# Side-chain preferences of a minibinder against a Blautia winged helix-turn-helix regulator

The starting design is a 76-residue minibinder modelled against a winged helix-turn-helix transcriptional regulator from Blautia, possibly a single domain of that protein. All structures and binding effects described here come from computation rather than measurement.

Target: MSNRKTEVVCPLIFANRIIGGKWKMRILWHIIHGENRFGILKKCIPEISEKVLYTNLRELEEEGILHKEVVKEQKPAIVFYHLNEEYMEIKEILCAICKLAKRHADKNGEPIQEDTYQKVRYCTEGPDCV

Starting design: GKLKVKLKKLSDENDEELLVEIEVNGDYDYNINSEDEEEVLEKLKEFFTEKQAKQILKGFKKLLKSGKKSITFYVN

Computed backbone of the complex, before any changes:
Amino acid sequence: MSNRKTEVVCPLIFANRIIGGKWKMRILWHIIHGENRFGILKKCIPEISEKVLYTNLRELEEEGILHKEVVKEQKPAIVFYHLNEEYMEIKEILCAICKLAKRHADKNGEPIQEDTYQKVRYCTEGPDCV
Amino acid sequence: GKLKVKLKKLSDENDEELLVEIEVNGDYDYNINSEDEEEVLEKLKEFFTEKQAKQILKGFKKLLKSGKKSITFYVN
């Protein structure tokens, strides 16, 4: 370890690398609920650009929050994103954030519109077969 | 059967990193983020057959040389 001390920062500032920014919470939410291929994610979050989606997924993978599964038995291979097991707590955290946001919106009389694609039944043959 | 492949350059001149999306039969779960042909071929072989990967690499080289934002072709 170098002689230079690392400054300690507030954990919530550091948490930004995990669930921060405009898109990561929504991306993680969809992956946790089985909408976990790049193309499906783009459909679930239609306002995200392909480039930004790629960048966010790469960042989450580099932080060790997600990993890719490559199903090589088929060519072209199918690629899935998965939440790493040590980060399964994120599901409960996002659920709590969603509940808080819904209570706040209800109190203020503001309607919340959930991502429509997420309410579509998952295809039993894997990711949405469109 | 043949695959319909579209390569779409998502990065522009201002980006530090090359990013090319590979769309296969309307599904875009793959990408290329290197200009090193040997690295690109090895990465493509992870997802495609060697024959398909070589054909896609050929299309990728054509895309980069042309300066166009996309190119569409068929691979076996």

The binder spans the target's helical face and an adjoining strand-and-loop region. On the helical face, binder L10 and L19 lie against target E50, K51 and Y54, while binder K8, D15 and E17 form salt bridges with E50, K51 and R58, respectively. Binder residues 27 to 33 run past target R37, F38, G39, Y54 and A77. Binder residues 46 to 49 meet the target's K75–A77 loop and the flanking strand residues V70 and V79.

## 1. Y30->F and Q52->M

Binder Y30, on the third strand, touches target P76 and hydrogen-bonds to the A77 backbone; helical Q52 only grazes K75. The pair is predicted to be tolerated, and the starting design remains the running best. F30 loses the hydrogen bond but rests against P76 and A77, which may compensate. M52 makes no lasting contact.

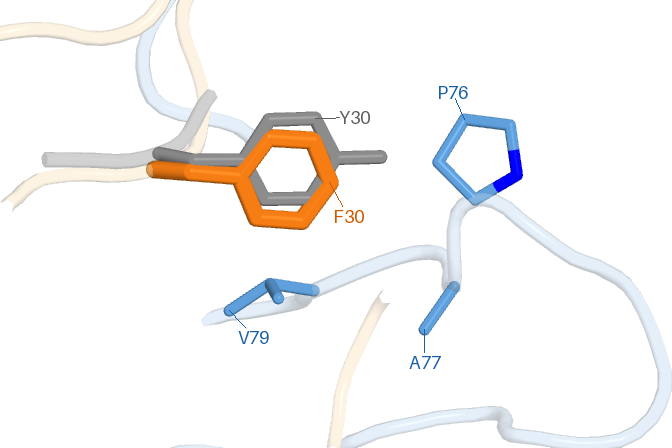
Y30->F near target P76, A77 and V79, with the old side chain gray, the new one orange and target residues blue. Dashes in these pictures mark polar contacts in a single prediction; the text goes by what most predictions agree on, which may be fewer bonds.

## 2. G1->P and N31->H

Binder G1 has no stable target contact, and N31, on the third strand, lies against target Y54. The modelled interaction gets much stronger, and both substitutions enter the running best. H31 reaches F38 as well as Y54, while P1 stays off the interface. An imidazole ring meeting both aromatic residues is a plausible cause, although neither substitution is tested alone.

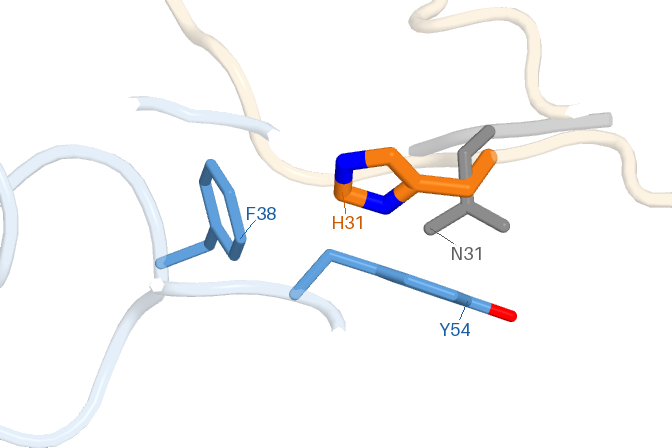
N31->H beside target F38 and Y54.

## 3. L10->K

Binder L10 sits in a loop against target E50 and K51. Lysine here is predicted to be severely damaging and is not kept. No reliable bound arrangement emerges, so its contacts are unknown. Leucine probably covers the nonpolar stems of these charged residues, whereas lysine could be repelled by K51.

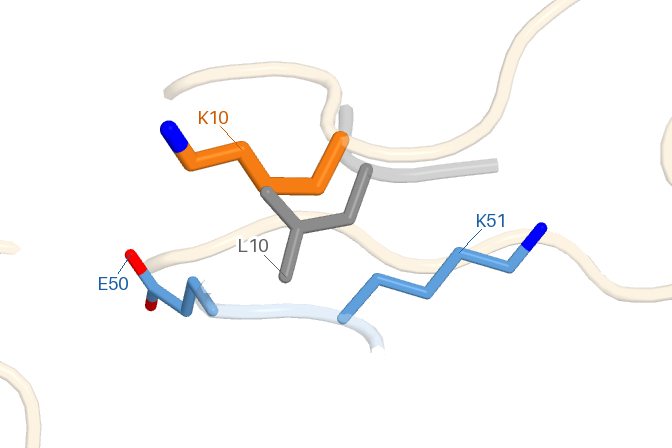
L10->K with target E50 and K51.

## 4. L19->F

Binder L19, also in a loop, contacts target K51 and Y54. The substitution is computed to be highly unfavorable, so leucine stays. F19 keeps both partners and adds E50, but binder K8 loses its salt bridge to E50 and L10 loses contact with K51. The larger ring appears to disturb its neighbors.

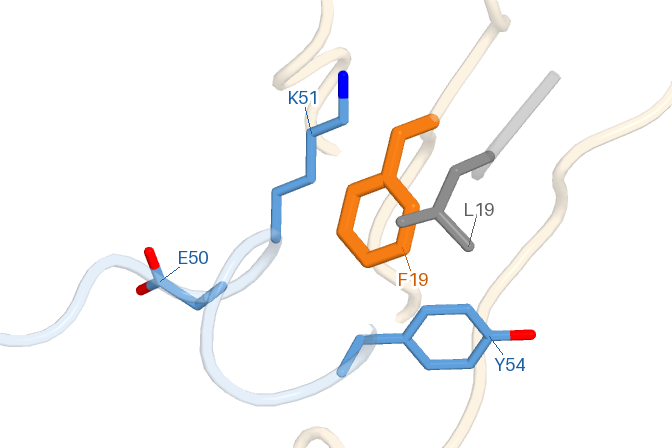
L19->F among target E50, K51 and Y54.

## 5. F47->Y

Binder F47, in the first helix, rests on target V70, A77 and V79 and shares a backbone hydrogen bond with A77. Tyrosine is predicted to be advantageous and joins the running best. It preserves these contacts, while binder Y28 gains contact with target R37 and I78. The ring still suits this nonpolar patch, but the contacts do not show why the hydroxyl helps.

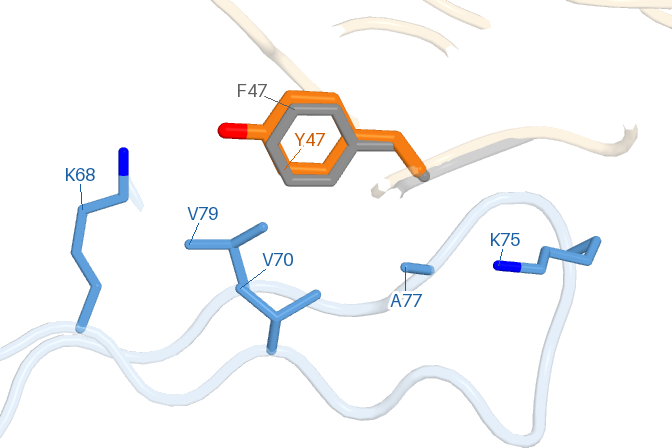
F47->Y with target K68, V70, K75, A77 and V79.

## 6. Y47->P

Binder Y47 now covers target V70, A77 and V79. With proline, the modelled interaction gets far weaker, and tyrosine is retained. The backbone hydrogen bond to A77 survives, but the side-chain packing disappears and contacts shift around binder Y28 and D29. Proline is probably too small to cover the patch and may also strain the helix.

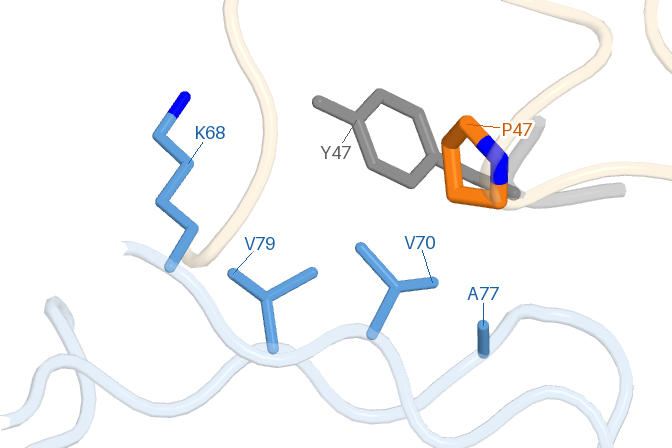
Y47->P with target K68, V70, A77 and V79.

## 7. E21->G

Binder E21, on the second strand, touches target E50, placing like charges together. Glycine is computed to be neutral, leaving the running best unchanged. G21 scarcely reaches E50, binder L10 loses K51, and Y28 trades R37 and I78 for F38, G39 and K42. Any relief from repulsion may be offset by lost packing or a more flexible strand.

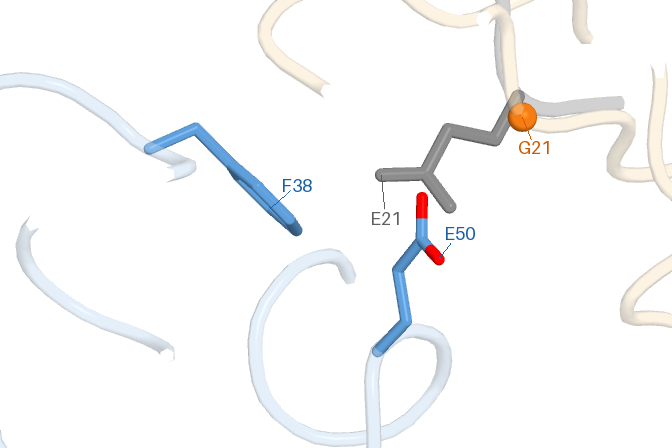
E21->G near target F38 and E50.

## 8. H31->L

Binder H31 lies against target F38 and Y54. Leucine is computed to be unfavorable and is dropped. It touches the same residues, so the contacts alone do not explain the difference. A flat, polar ring may fit these aromatic neighbors better than a branched aliphatic group.

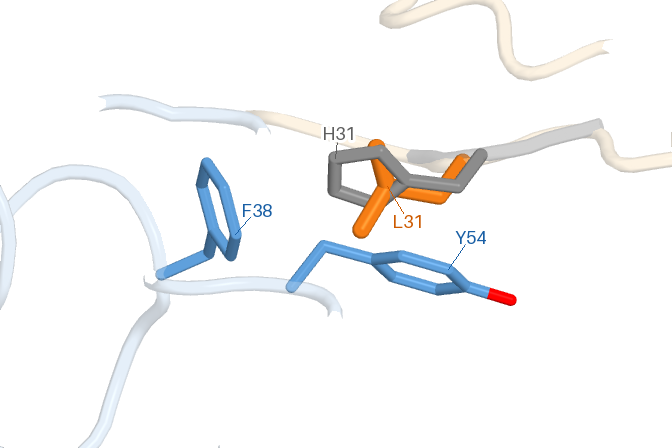
H31->L beside target F38 and Y54.

## 9. L19->K and E21->I

Binder L19 contacts target K51 and Y54, and E21 adjoins E50. Together, the substitutions are predicted to be very damaging, and neither is kept. K19 retains only Y54, I21 touches F38 instead of E50, and binder Y28 and Y30 lose contacts. Positive charge near K51 is a possible cause, but the effect of I21 cannot be separated from it.

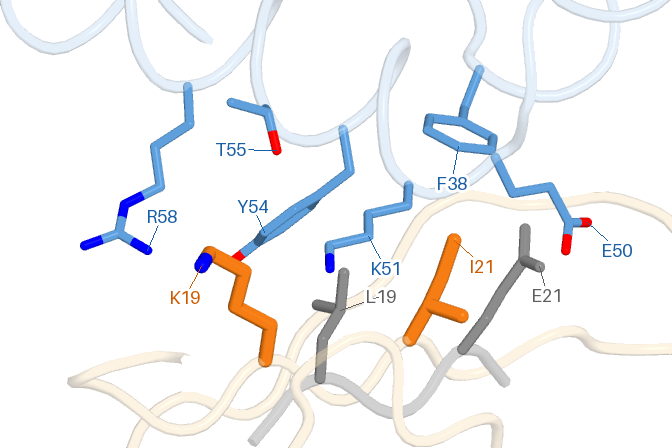
L19->K and E21->I with target F38, E50, K51, Y54 and R58.

## 10. Y28->R

In the running best, binder loop residue Y28 touches target R37 and I78. Arginine is predicted to be tolerated, without displacing tyrosine. R28 forms a salt bridge with E50 and a backbone hydrogen bond with G39, but also approaches the positive K42. Attraction and repulsion may roughly cancel amid contact changes at binder D29, Y30 and E46.

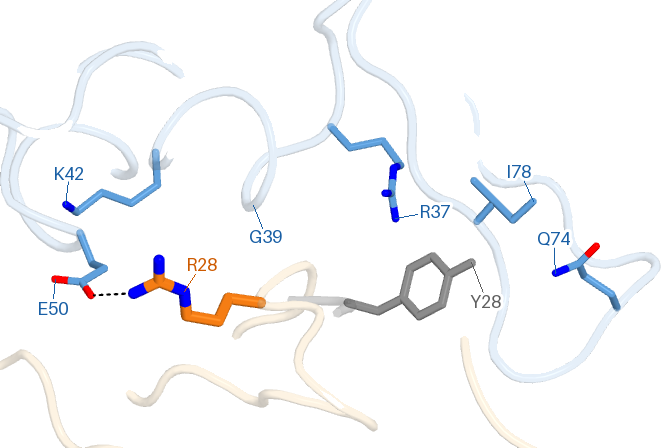
Y28->R with target R37, G39, K42, E50 and I78.

## 11. Y30->N and E46->D

Binder Y30 contacts target P76, A77 and V79 and hydrogen-bonds to the A77 backbone. Helical E46 makes a backbone hydrogen bond with K75. The combination is computed to be strongly unfavorable and is discarded. The model cannot place this variant with confidence. Because phenylalanine is tolerated at position 30 in variant 1, loss of the ring is a reasonable suspect, though D46 may contribute.

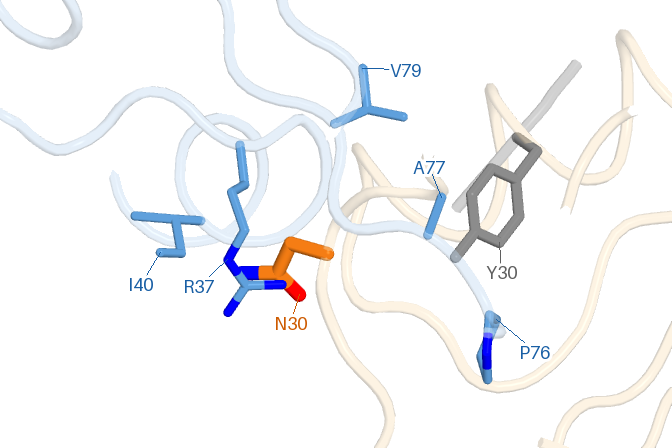
Y30->N, overlaid on the earlier design's pose, near target R37, P76, A77 and V79.

## 12. Y28->P

Binder Y28 still lies against target R37 and I78. The modelled interaction gets stronger with proline, and this variant becomes the running best. P28 settles against G39, binder D29 takes over from D27 in the salt bridge to R37, and binder K43 no longer sits near the like-charged target K68. Proline may hold the loop in a shape that fits against the small glycine.

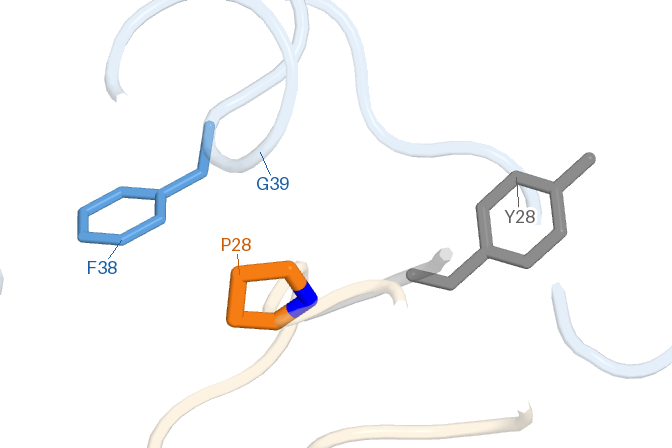
Y28->P near target F38 and G39, with the old binder overlaid on the new pose.

## 13. L10->W

Binder L10 rests against target E50 and K51. Tryptophan is predicted to be damaging, so leucine remains. W10 reaches the same residues, leaving no clear explanation in the contacts. Taken with the lysine variant, this suggests a preference for a nonpolar side chain of moderate size.

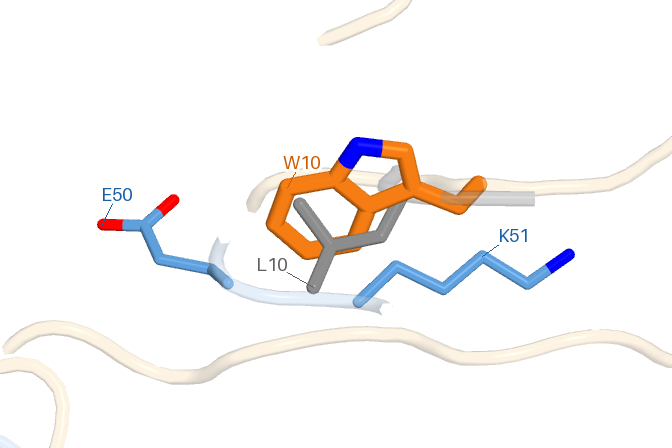
L10->W with target E50 and K51.

## 14. P28->M and N33->Y

Binder P28 touches target G39, and loop residue N33 hydrogen-bonds to Y54. This pair makes the modelled interaction much weaker and is not carried forward. M28 contacts F38, K42 and E50, while Y33 loses the hydrogen bond and only brushes Y54. Loss of that bond, loss of proline's rigidity, or both could be responsible.

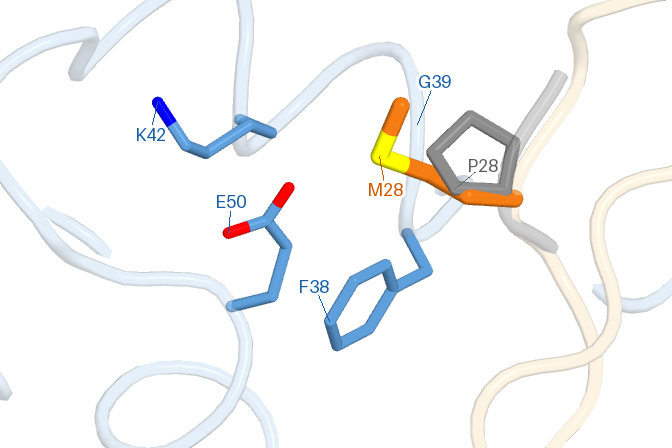
P28->M with target F38, G39, K42 and E50.

## 15. K4->F and N33->D

Binder K4, on the first strand, has no lasting target contact, whereas N33 hydrogen-bonds to Y54. The substitutions are predicted to be tolerated, and the running best stands. F4 stays off the interface. D33 keeps the hydrogen bond, lies against Y54 and adds a salt bridge to R58, whose benefit may be offset by the cost of shedding water.

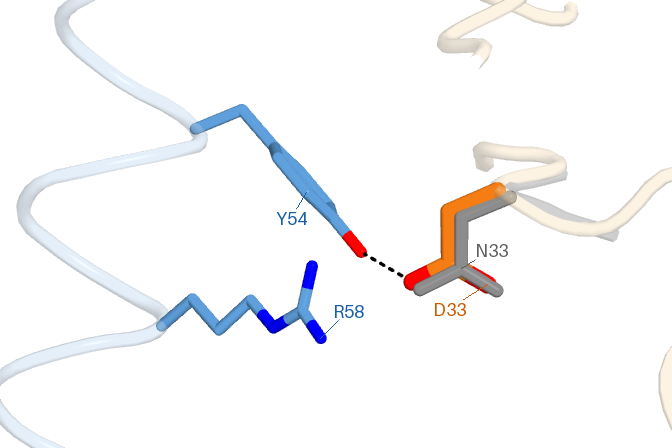
N33->D beside target Y54 and R58.

## 16. D15->Q and H31->I

Binder loop residue D15 forms a salt bridge with target K51, and H31 contacts F38 and Y54. The variant is computed to be very unfavorable and is set aside. Q15 makes no stable contact, and I31 keeps only Y54. Both the lost charge pair and the lost F38 contact could matter.

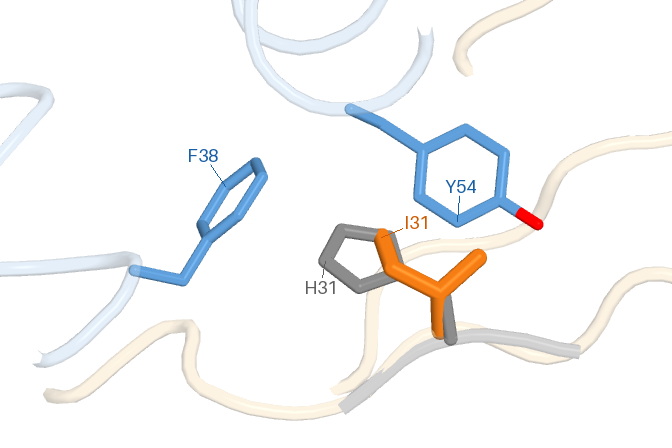
H31->I near target F38 and Y54.

## 17. N33->D and I71->K

Binder N33 hydrogen-bonds to target Y54, while I71, on the fourth strand, has no regular target partner. The modelled interaction is essentially unchanged, and neither substitution is adopted. K71 remains off the interface. D33 again bonds to and touches Y54, this time without the R58 salt bridge, suggesting that the bridge is not a dependable feature.

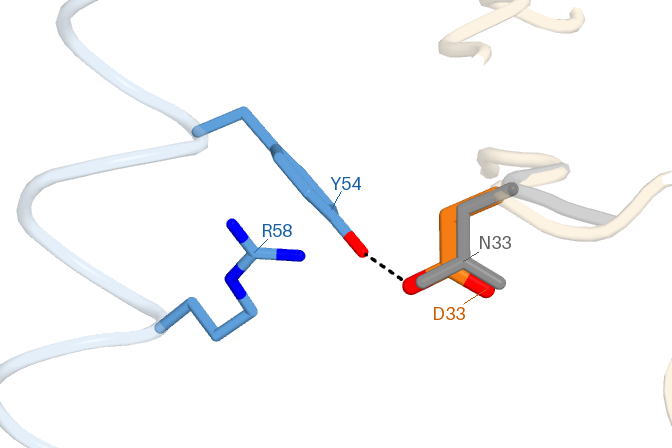
N33->D with target Y54 and R58.

## The final design and what the target wants

The best design overall is variant 12, carrying G1->P, Y28->P, N31->H and F47->Y. Its interface is modelled with confidence, and its predicted interaction is far stronger than that of the starting design.

Final design: PKLKVKLKKLSDENDEELLVEIEVNGDPDYHINSEDEEEVLEKLKEYFTEKQAKQILKGFKKLLKSGKKSITFYVN

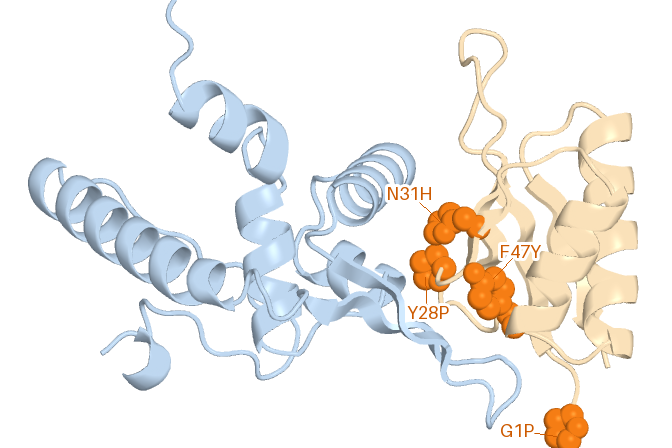
The final complex, with the target pale blue, the binder pale orange and side chains that differ from the start as orange spheres.

On the target's helical face, the predictions favor leucine at binder positions 10 and 19, against E50, K51 and Y54, and histidine at 31, against F38 and Y54. Binder K8, D15, E17 and D29 supply complementary charges, although none is tested alone. Position 33 accepts asparagine or aspartate as a short hydrogen-bonding partner for Y54. Proline is preferred at 28, beside G39, while exchanging E21 for glycine brings no predicted gain.

Around target V70, P76, A77 and V79, the predictions favor aromatic rings: tyrosine over phenylalanine at binder position 47, and apparently either at 30.

They disfavor lysine or tryptophan at 10, phenylalanine at 19, leucine at 31 and proline at 47. Evidence from paired substitutions also cautions against lysine at 19, isoleucine at 31, removing the ring at 30 or the charge at 15, and placing tyrosine at 33.